Tuning a minibinder against a VOC family protein

The target is a VOC family protein from Alteromonadaceae, and the sequence here may be a single domain of it.

Target sequence: MFVNARHTGIVVNNIENSVDFYQRLGFVIENQDIEIGTFIDQVTGYKNAKLEWVKLRLGDGFLLELLKYHSHPADIVEGNAPANKQGCSHIAFSVLDSQLACDLILALGGSLVNQPALAPNGKVKVAYCYDPEGVLLEIVEEIK

Starting binder, 91 residues: MEEIFKGLSEEEIEELLGILAVDIPALQFLVYDSPKPKEKAKAILERYKDSLSEKERKLLEKFIESDNKELIFLAALLAYARYASKKIKNR

Folding the sequences together gives this model.
């Protein structure tokens, strides 16, 4: 019945800035559109919806969708989403060097929860961080 | 240059090139565009020194001390590329 996971979507306030951020992490725009009409109204459950979306691909298969509701703007969320927020879905990236990836995220206007930490089994380093809008990200470096 | 690709399969070389195509702009932002590009390149060279031979390390130190932003960036890029190559090879 279910075939595969298709993509992960996040709602953003500044879609231009978010597209730039994820492109600088290595995502490439696959397609984008602004949708208006009965189809998107039915899908979203809003009347007279105007929804902008951008689909970006990283590497061989991870697909991220950024969404902006022009007609029904989300409430402004101040600060970073806490890691324990119910329904919070973080995006995890495999990276070659966890510290360099964290340095890049900081330089691009993101933030860190903490520096990368070595797992007890010694097999991975992990960090939580945030994009510029406070979306929780996970950085995973495999240690071999 | 040959050392970066040494011991990689054709598929691993293609993977490394794909990684570097994404990571060159990122390193340019972190190092070349930094207010302190020499300090950033030195930190990267120190971080990846174990992926370099003594000869390679000494050469890249000379690039950093040249005070030429292009050579400073190239030193950081080559140190990272050597690290990335070894990381792929050792998977």
């Amino acid at each position: 019945m279910f075939v595969n996971a298709r993509h992960t979507g996040i709602v953003v306030n500044n879609i231009e800035n978010s597209v730039d951020f994820y492109q600088r992490l290595g995502f490439v725009i696959e397609n984008q559109d602004i949708e208006i009409g009965t189809f998107i109204d039915q899908v979203t459950g809003y009347k007279n919806a105007k929804l902008e979306w951008v689909k970006l691909r990283l590497g061989d298969g991870f697909l991220l969708e950024l969404l902006k509701y022009h007609s029904h703007p989300a409430d402004i969320v101040e600060g970073n989403a806490p890691a324990n927020k119910q329904g919070c879905s973080h995006i995890a990236f495999s990276v070659l060097d966890s510290q360099l990836a964290c340095d890049l995220i900081l330089a691009l206007g993101g933030s860190l929860v903490n520096q990368p930490a070595l797992a007890p089994n010694g097999k991975v380093k992990v960090a939580y961080c945030y994009d510029p809008e406070g979306v929780l990200l996970e950085i995973v470096e495999e240690i071999k | 240059m040959e050392e970066i690709f040494k011991g990689l399969s054709e598929e691993e070389i293609e993977e490394l090139l794909g990684i570097l195509a994404v990571d060159i702009p990122a390193l340019q932002f972190l190092v070349y565009d930094s207010p302190k590009p020499k300090e950033k390149a030195k930190a990267i060279l120190e971080r990846y020194k174990d992926s370099l031979s003594e000869k390679e390390r000494k050469l890249l130190e000379k690039f950093i001390e040249s005070d030429n932003k292009e050579l400073i960036f190239l030193a950081a890029l080559l140190a990272y590329a050597r690290y990335a190559s070894k990381k792929i090879k050792n998977r």

The site centers on a target helix bearing the hydrophobic Leu100, Leu104, Ala107 and Leu108. Nearby are a loop with Leu96 and Asp97 and a strand with Glu141 and Glu142. The binder meets this surface with helices 1, 2 and 4.

Every structure and binding effect described here is computed, not measured. Each mutant is built on and compared with the working design, the best so far, and all substitutions are in the binder.

1. Leu30, on binder helix 1, rests against target Leu100, Asp103 and Leu104. What does p.Leu30Trp do? Prediction: the mutant is about as likely to bind, by the model, and is not kept. Tryptophan retains all three partners and reaches target Ala107. There seems to be room for a large ring, but no net reward for it.

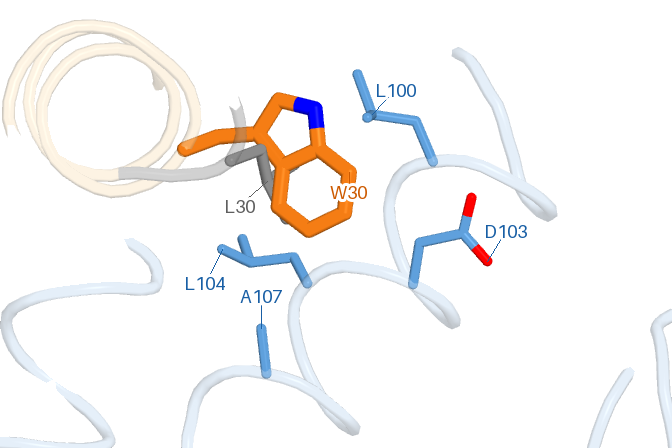
The p.Leu30Trp substitution near target Leu100, Asp103, Leu104 and Ala107, with the old side chain gray, the new one orange and target residues blue. Each close-up shows one of several predicted models, with close polar atoms joined by dashes; the description keeps to bonds found in a majority of the models.

2. Binder Arg47 (helix 2) forms a salt bridge with target Asp97, while Lys87 (helix 4) forms one with target Glu141 and hydrogen bonds to the Glu142 backbone. How do p.Arg47Asp and p.Lys87Ile fare together? Prediction: the calculation disfavors them. Asp47 finds no stable partner, and Ile87 only grazes target Leu96. Losing two positive charges opposite acidic residues probably hurts, though the blame cannot be divided.

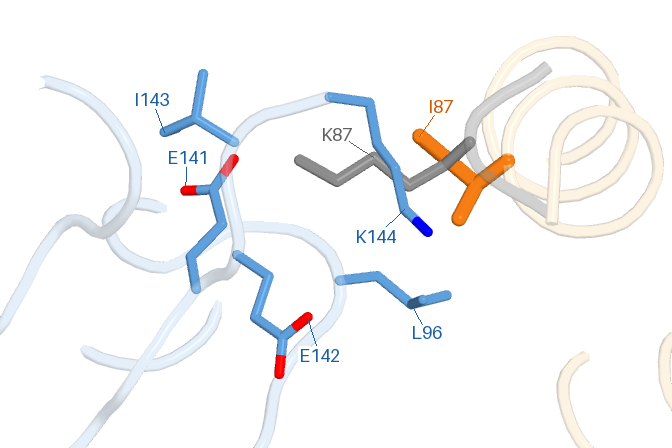
The p.Lys87Ile substitution with target Leu96 and Glu141 through Lys144.

3. Binder Leu30 lies on the target helix, and Tyr48 (helix 2) both hydrogen bonds to and leans on target Asp97. What follows from p.Leu30Ile with p.Tyr48Glu? Prediction: this mutant is inferior by the score. Ile30 keeps leucine's contacts, whereas Glu48 trades the hydrogen bond for a negative charge close to Asp97. Repulsion is the likelier culprit, although neither substitution is tested alone.

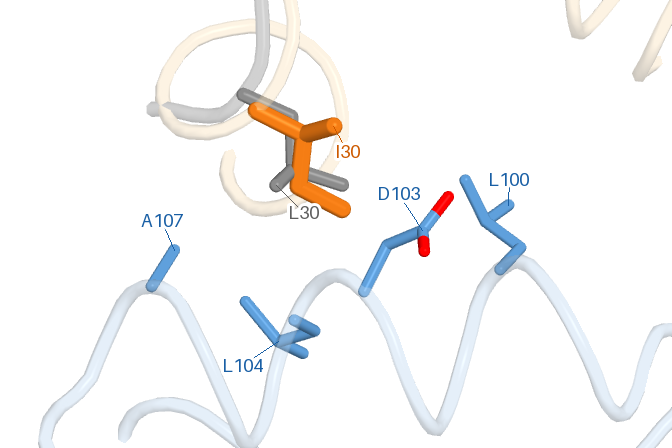
The p.Leu30Ile substitution with target Leu100, Asp103, Leu104 and Ala107.

4. The methyl group of Ala26, on binder helix 1, touches target Leu104. What happens when p.Ala26Gly removes it? Prediction: the mutant is more likely to bind, by the model, and becomes the working design. Binder Gly26 makes a backbone-to-backbone hydrogen bond with target Arg24. That arginine also gains packing from binder Pro25 and Phe29 and a salt bridge from Asp33. Glycine usually destabilizes helices, but here it seems to let the backbone approach the target, outweighing contacts lost by binder Ile19 and Tyr83.

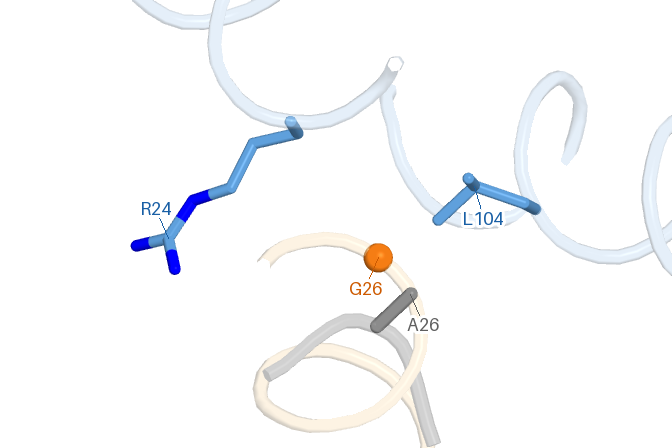
The p.Ala26Gly substitution with target Arg24 and Leu104.

5. Binder Gly26 now bonds to the backbone of target Arg24. How does p.Gly26Glu compare? Prediction: it is strongly disfavored by the calculation. Glutamate lies against target Leu100 and Leu104, and both the backbone bond and binder Asp33's salt bridge to Arg24 disappear. The side chain probably props the helix away while putting a charge on a greasy surface.

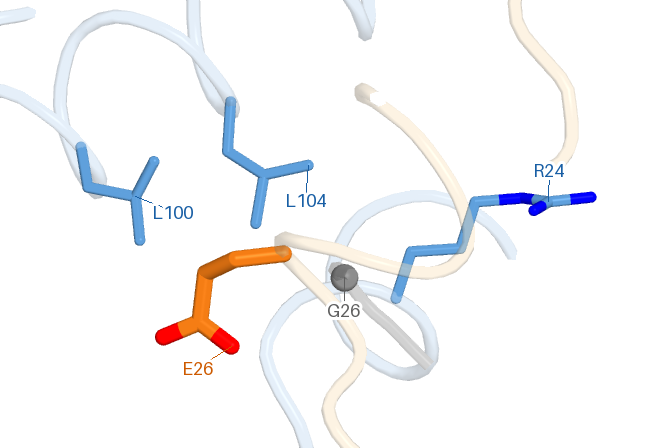
The p.Gly26Glu substitution with target Arg24, Leu100 and Leu104.

6. Ala84, on binder helix 4, only brushes target Leu96. Does p.Ala84Ser matter? Prediction: the score is essentially level, so alanine stays. Serine makes the same glancing contact, and its small hydroxyl apparently neither finds a partner nor gets in the way.

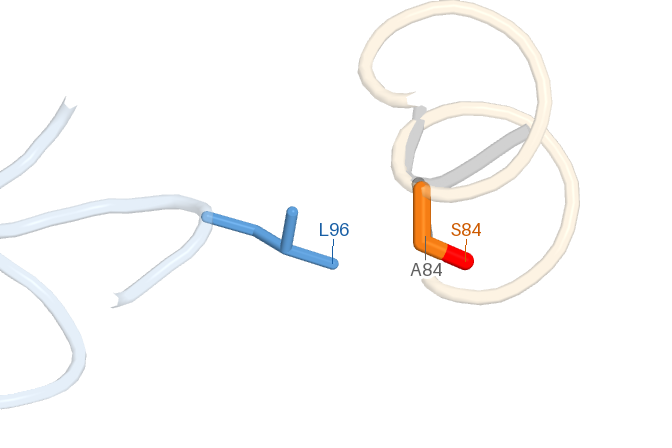
The p.Ala84Ser substitution beside target Leu96.

7. Neither Ile13 nor Tyr32, both on binder helix 1, has a lasting contact with the target. What comes of p.Ile13Val plus p.Tyr32Lys? Prediction: the pair is superior by the score, and both join the working design. The new residues make no lasting contact either. Elsewhere, binder Ile19 regains target Leu96, Pro25 adds a backbone hydrogen bond to target Arg24, and Lys87 bonds to the Leu96 backbone, while binder Ile88 loses Leu96. The effect looks indirect, and neither substitution can be credited alone.

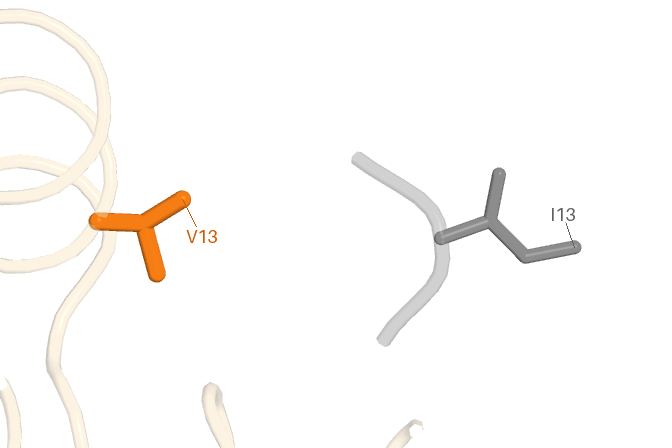
The p.Ile13Val substitution, with the old binder laid onto the new pose and no target residue near enough to draw.

8. Binder Pro25 (helix 1) nestles against target Arg24 and shares a backbone hydrogen bond with it, while Tyr80 (helix 4) contacts target Leu100. What about p.Pro25Leu with p.Tyr80Val? Prediction: by the model, this mutant is much less likely to bind. Val80 still reaches Leu100, but Leu25 hardly meets Arg24, and binder Asp33 loses its salt bridge. Proline may shape the helix for Arg24, though the smaller residue at 80 could also contribute.

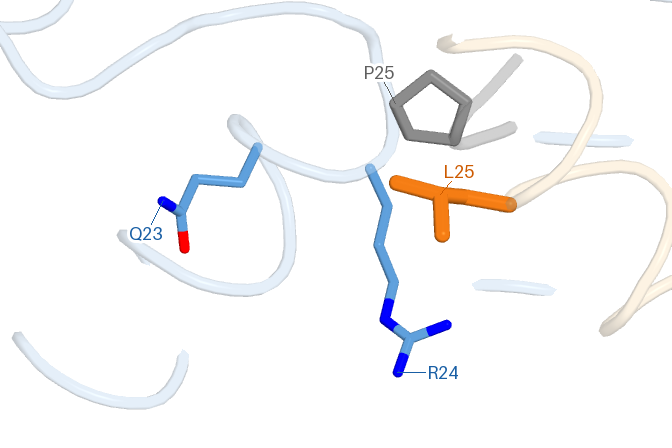
The p.Pro25Leu substitution with target Gln23 and Arg24.

9. Phe29, on binder helix 1, spans target Arg24, Ala107 and Leu108. What is the effect of p.Phe29Arg? Prediction: the calculation disfavors it. Arginine keeps Ala107 and Leu108, adds Leu104 and hydrogen bonds to the Ala107 backbone, but gives up Arg24. A nonpolar ring probably suits this largely hydrophobic patch better than a charged chain does.

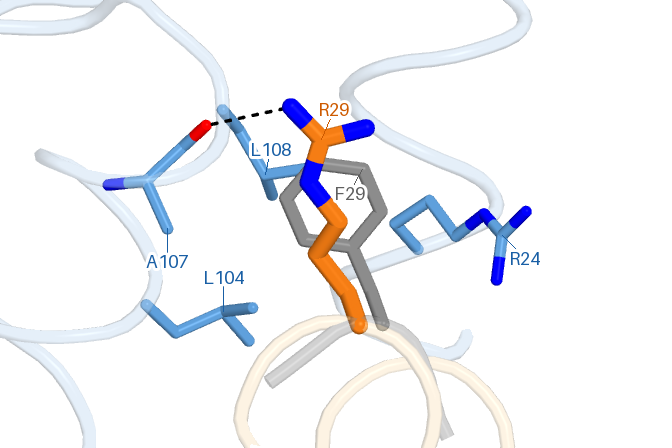
The p.Phe29Arg substitution with target Arg24, Leu104, Ala107 and Leu108.

10. Gln28, on binder helix 1, just skims target Arg24. Does p.Gln28Leu change things? Prediction: the mutant is neither favored nor disfavored by the calculation, and is set aside. Leucine makes no steady contact, suggesting that glutamine's light touch contributes little.

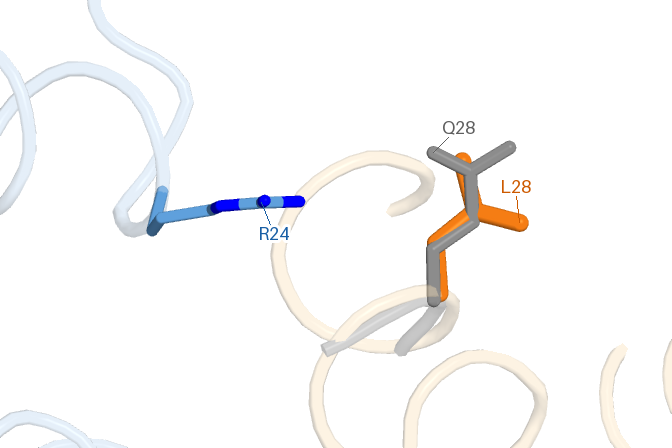
The p.Gln28Leu substitution near target Arg24.

11. On binder helix 1, Leu30 covers target Leu100 and Leu104, and Asp33 pairs with target Arg24. How do p.Leu30Arg and p.Asp33Gln perform? Prediction: the mutant is far inferior by the score. No reliable bound arrangement emerges, so new contacts cannot be read. Placing a charge against leucines and removing a salt bridge are both plausible causes.

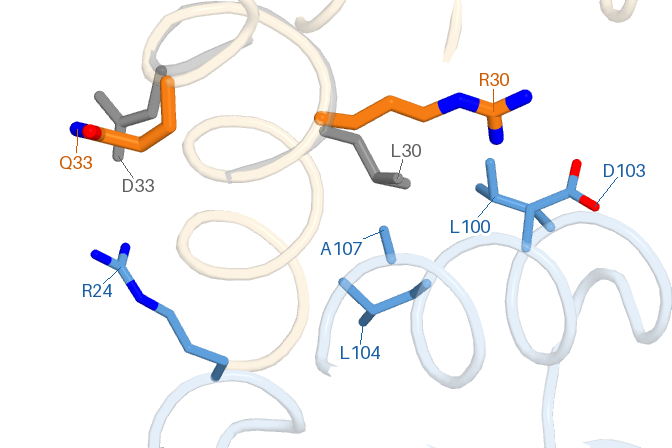
The p.Leu30Arg and p.Asp33Gln mutant laid onto the earlier design's pose, with target Arg24, Leu100, Asp103, Leu104 and Ala107.

12. Binder Tyr48 hydrogen bonds to target Asp97 and lies against it. What happens without the hydroxyl, in p.Tyr48Phe? Prediction: binding becomes less likely, by the model. Phenylalanine still touches Asp97 and adds target Leu100, but cannot make the hydrogen bond. With the earlier glutamate mutant, this suggests that the target's aspartate prefers a donor here.

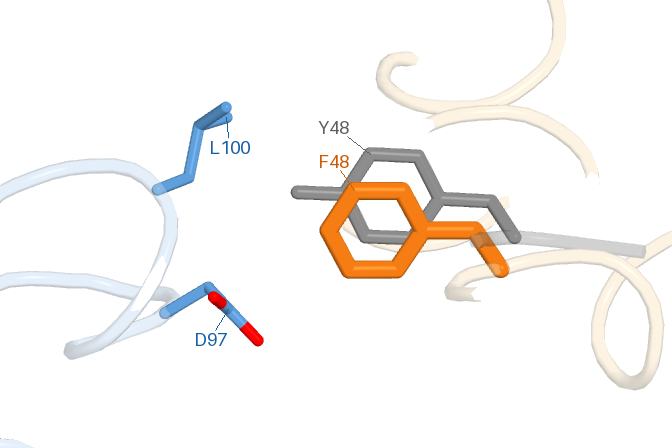
The p.Tyr48Phe substitution with target Asp97 and Leu100.

13. Ile19, on binder helix 1, sits against target Leu96. What does p.Ile19Ala do? Prediction: the mutant is roughly equal by the score, and isoleucine remains. Alanine scarcely reaches Leu96, so this hydrophobic contact appears dispensable.

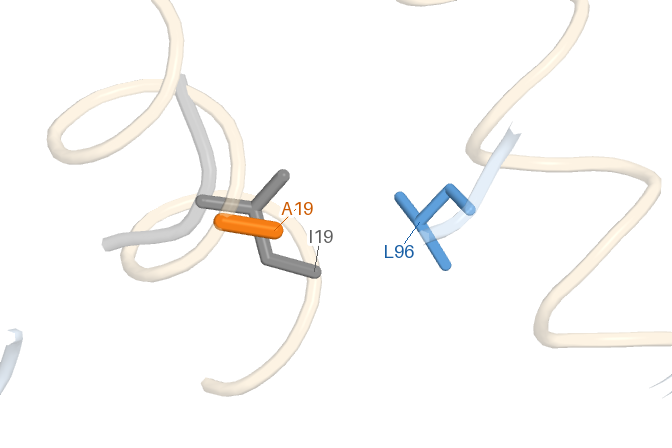
The p.Ile19Ala substitution beside target Leu96.

14. Binder Gln28 has only its faint contact with target Arg24. How does p.Gln28Arg fare? Prediction: it is disfavored by the calculation. The new arginine has no steady partner, and binder Pro25, Ile19 and Lys87 each lose a contact. Since leucine is tolerated, positive charge near Arg24 may be the problem, but the contacts show no direct repulsion.

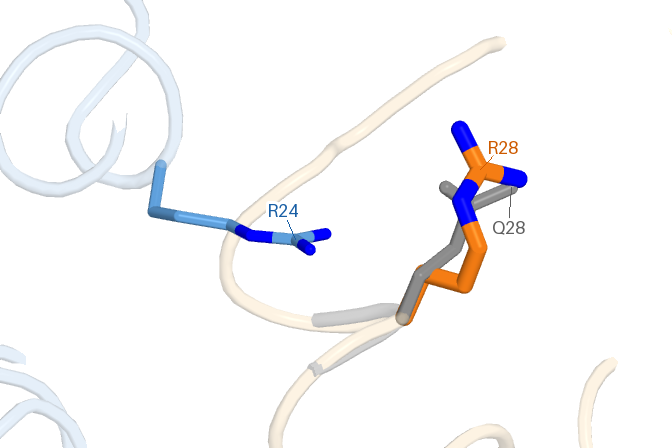
The p.Gln28Arg substitution near target Arg24.

15. Binder Lys87 forms a salt bridge with target Glu141, touches Leu96 and hydrogen bonds to the backbones of Leu96 and Glu142. What results from p.Lys87Tyr? Prediction: the model makes this mutant far less likely to bind. Tyrosine contacts target Leu96 and Lys144 and keeps the Glu142 bond, but the salt bridge and the Leu96 bond vanish. Binder Pro25 also lets go of target Arg24. As the isoleucine mutant hints, this spot seems to need a flexible, positive side chain.

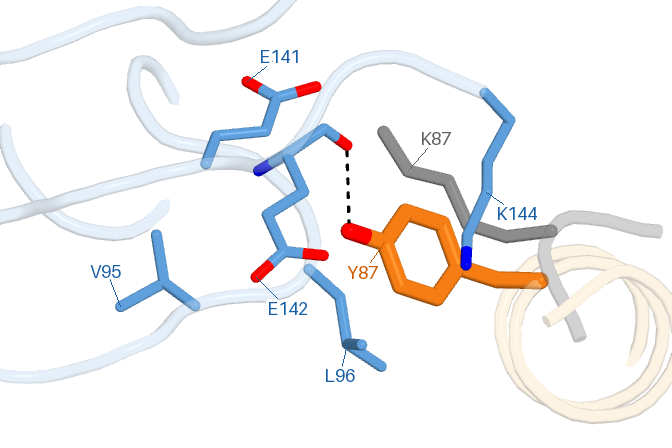
The p.Lys87Tyr substitution with target Val95, Leu96, Glu141, Glu142 and Lys144.

16. Binder Phe29 contacts target Arg24, Ala107 and Leu108. What does adding a hydroxyl, p.Phe29Tyr, achieve? Prediction: the result is inferior by the score. Tyrosine keeps those partners, adds target Leu104 and bonds to the Ala107 backbone. However, binder Pro25 loses its bond to Arg24, and Ile19 and Lys87 each lose a contact with target Leu96. The local gain may come at the cost of a shifted fit.

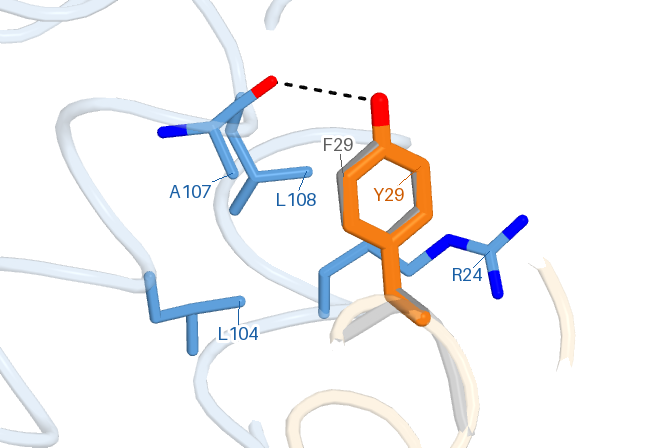
The p.Phe29Tyr substitution with target Arg24, Leu104, Ala107 and Leu108.

17. Binder Ala84 sits at the fringe of target Leu96, near the acidic Asp97 and Glu141. What does p.Ala84Lys bring? Prediction: the calculation disfavors it heavily. Lysine forms salt bridges with both acids and bonds to the Leu96 backbone, yet binder Pro25 and Gly26 lose their hold on target Arg24. Unlike serine, the long side chain seems to reposition the binder, sacrificing more valuable contacts than it creates.

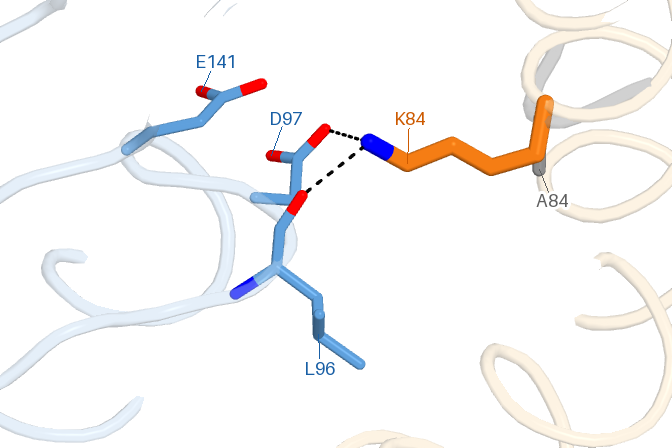
The p.Ala84Lys substitution with target Leu96, Asp97 and Glu141, the old binder laid onto the new pose.

18. On binder helix 1, Ala21 has no regular target contact, and Gly26 bonds to the backbone of target Arg24. How does p.Ala21Val combine with p.Gly26Ala? Prediction: the mutant is markedly inferior by the score. Val21 gains no partner. Ala26 returns to target Leu104, and binder positions 25, 26 and 29 all lose Arg24. This fits the earlier signs that even a methyl at 26 is too much, although valine may add to the damage.

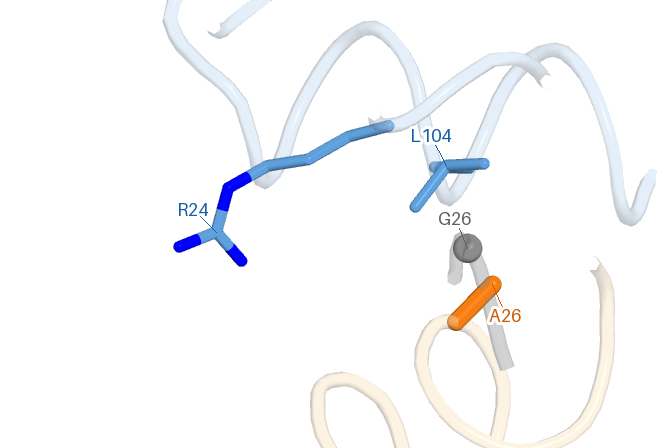
The p.Gly26Ala substitution with target Arg24 and Leu104.

19. Binder Ile19 touches target Leu96, and Phe29 touches target Arg24, Ala107 and Leu108. What do p.Ile19His and p.Phe29Tyr do together? Prediction: binding is about equally likely, by the model, and neither is adopted. Histidine keeps Leu96, and tyrosine again adds target Leu104 and the Ala107 backbone bond, this time with no losses elsewhere. Histidine apparently offsets the cost of tyrosine alone, though the contacts do not explain how.

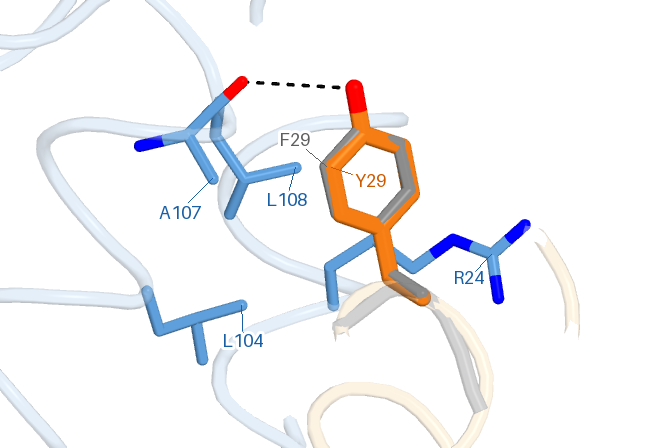
The p.Phe29Tyr substitution in the double mutant, with target Arg24, Leu104, Ala107 and Leu108.

The best design overall is mutant 7, carrying p.Ile13Val, p.Ala26Gly and p.Tyr32Lys. It is far superior to the start by the score, and its interface is predicted with confidence.

Final sequence: MEEIFKGLSEEEVEELLGILAVDIPGLQFLVKDSPKPKEKAKAILERYKDSLSEKERKLLEKFIESDNKELIFLAALLAYARYASKKIKNR

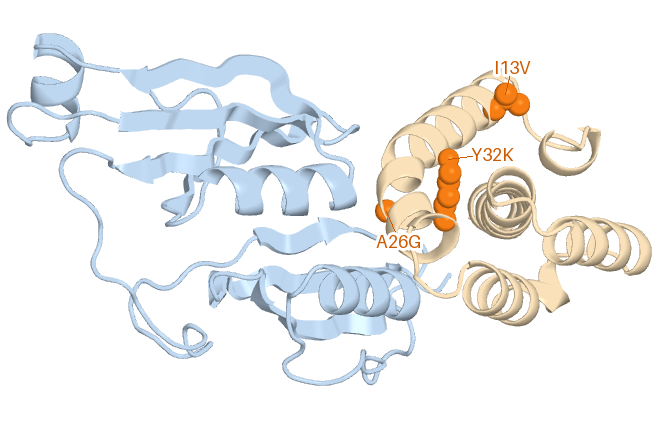
The whole final complex, with the target pale blue, the binder pale orange and side chains that differ from the start as orange spheres.

So what does this target want? On binder helix 1, the predictions favor a close approach to target Arg24, with glycine at 26 for the backbone hydrogen bond, flanked by Pro25 and Asp33. They favor phenylalanine at 29 and a hydrophobic residue at 30, leucine or tryptophan, over the target's leucine-rich helix. Across the interface, they favor partners for the target's acids: a hydrogen bond donor at binder 48, probably a positive charge at 47, and lysine at 87, with a small residue at 84. Binder Tyr80 and Tyr83 also contact the site, but neither is tested alone, while position 19 is forgiving.

The calculations argue against any side chain at binder 26, arginine at 28 or 29, and probably a charge at 30 or acids facing target Asp97. They also caution against extra contacts, even salt bridges, that loosen the binder's modelled hold on target Arg24.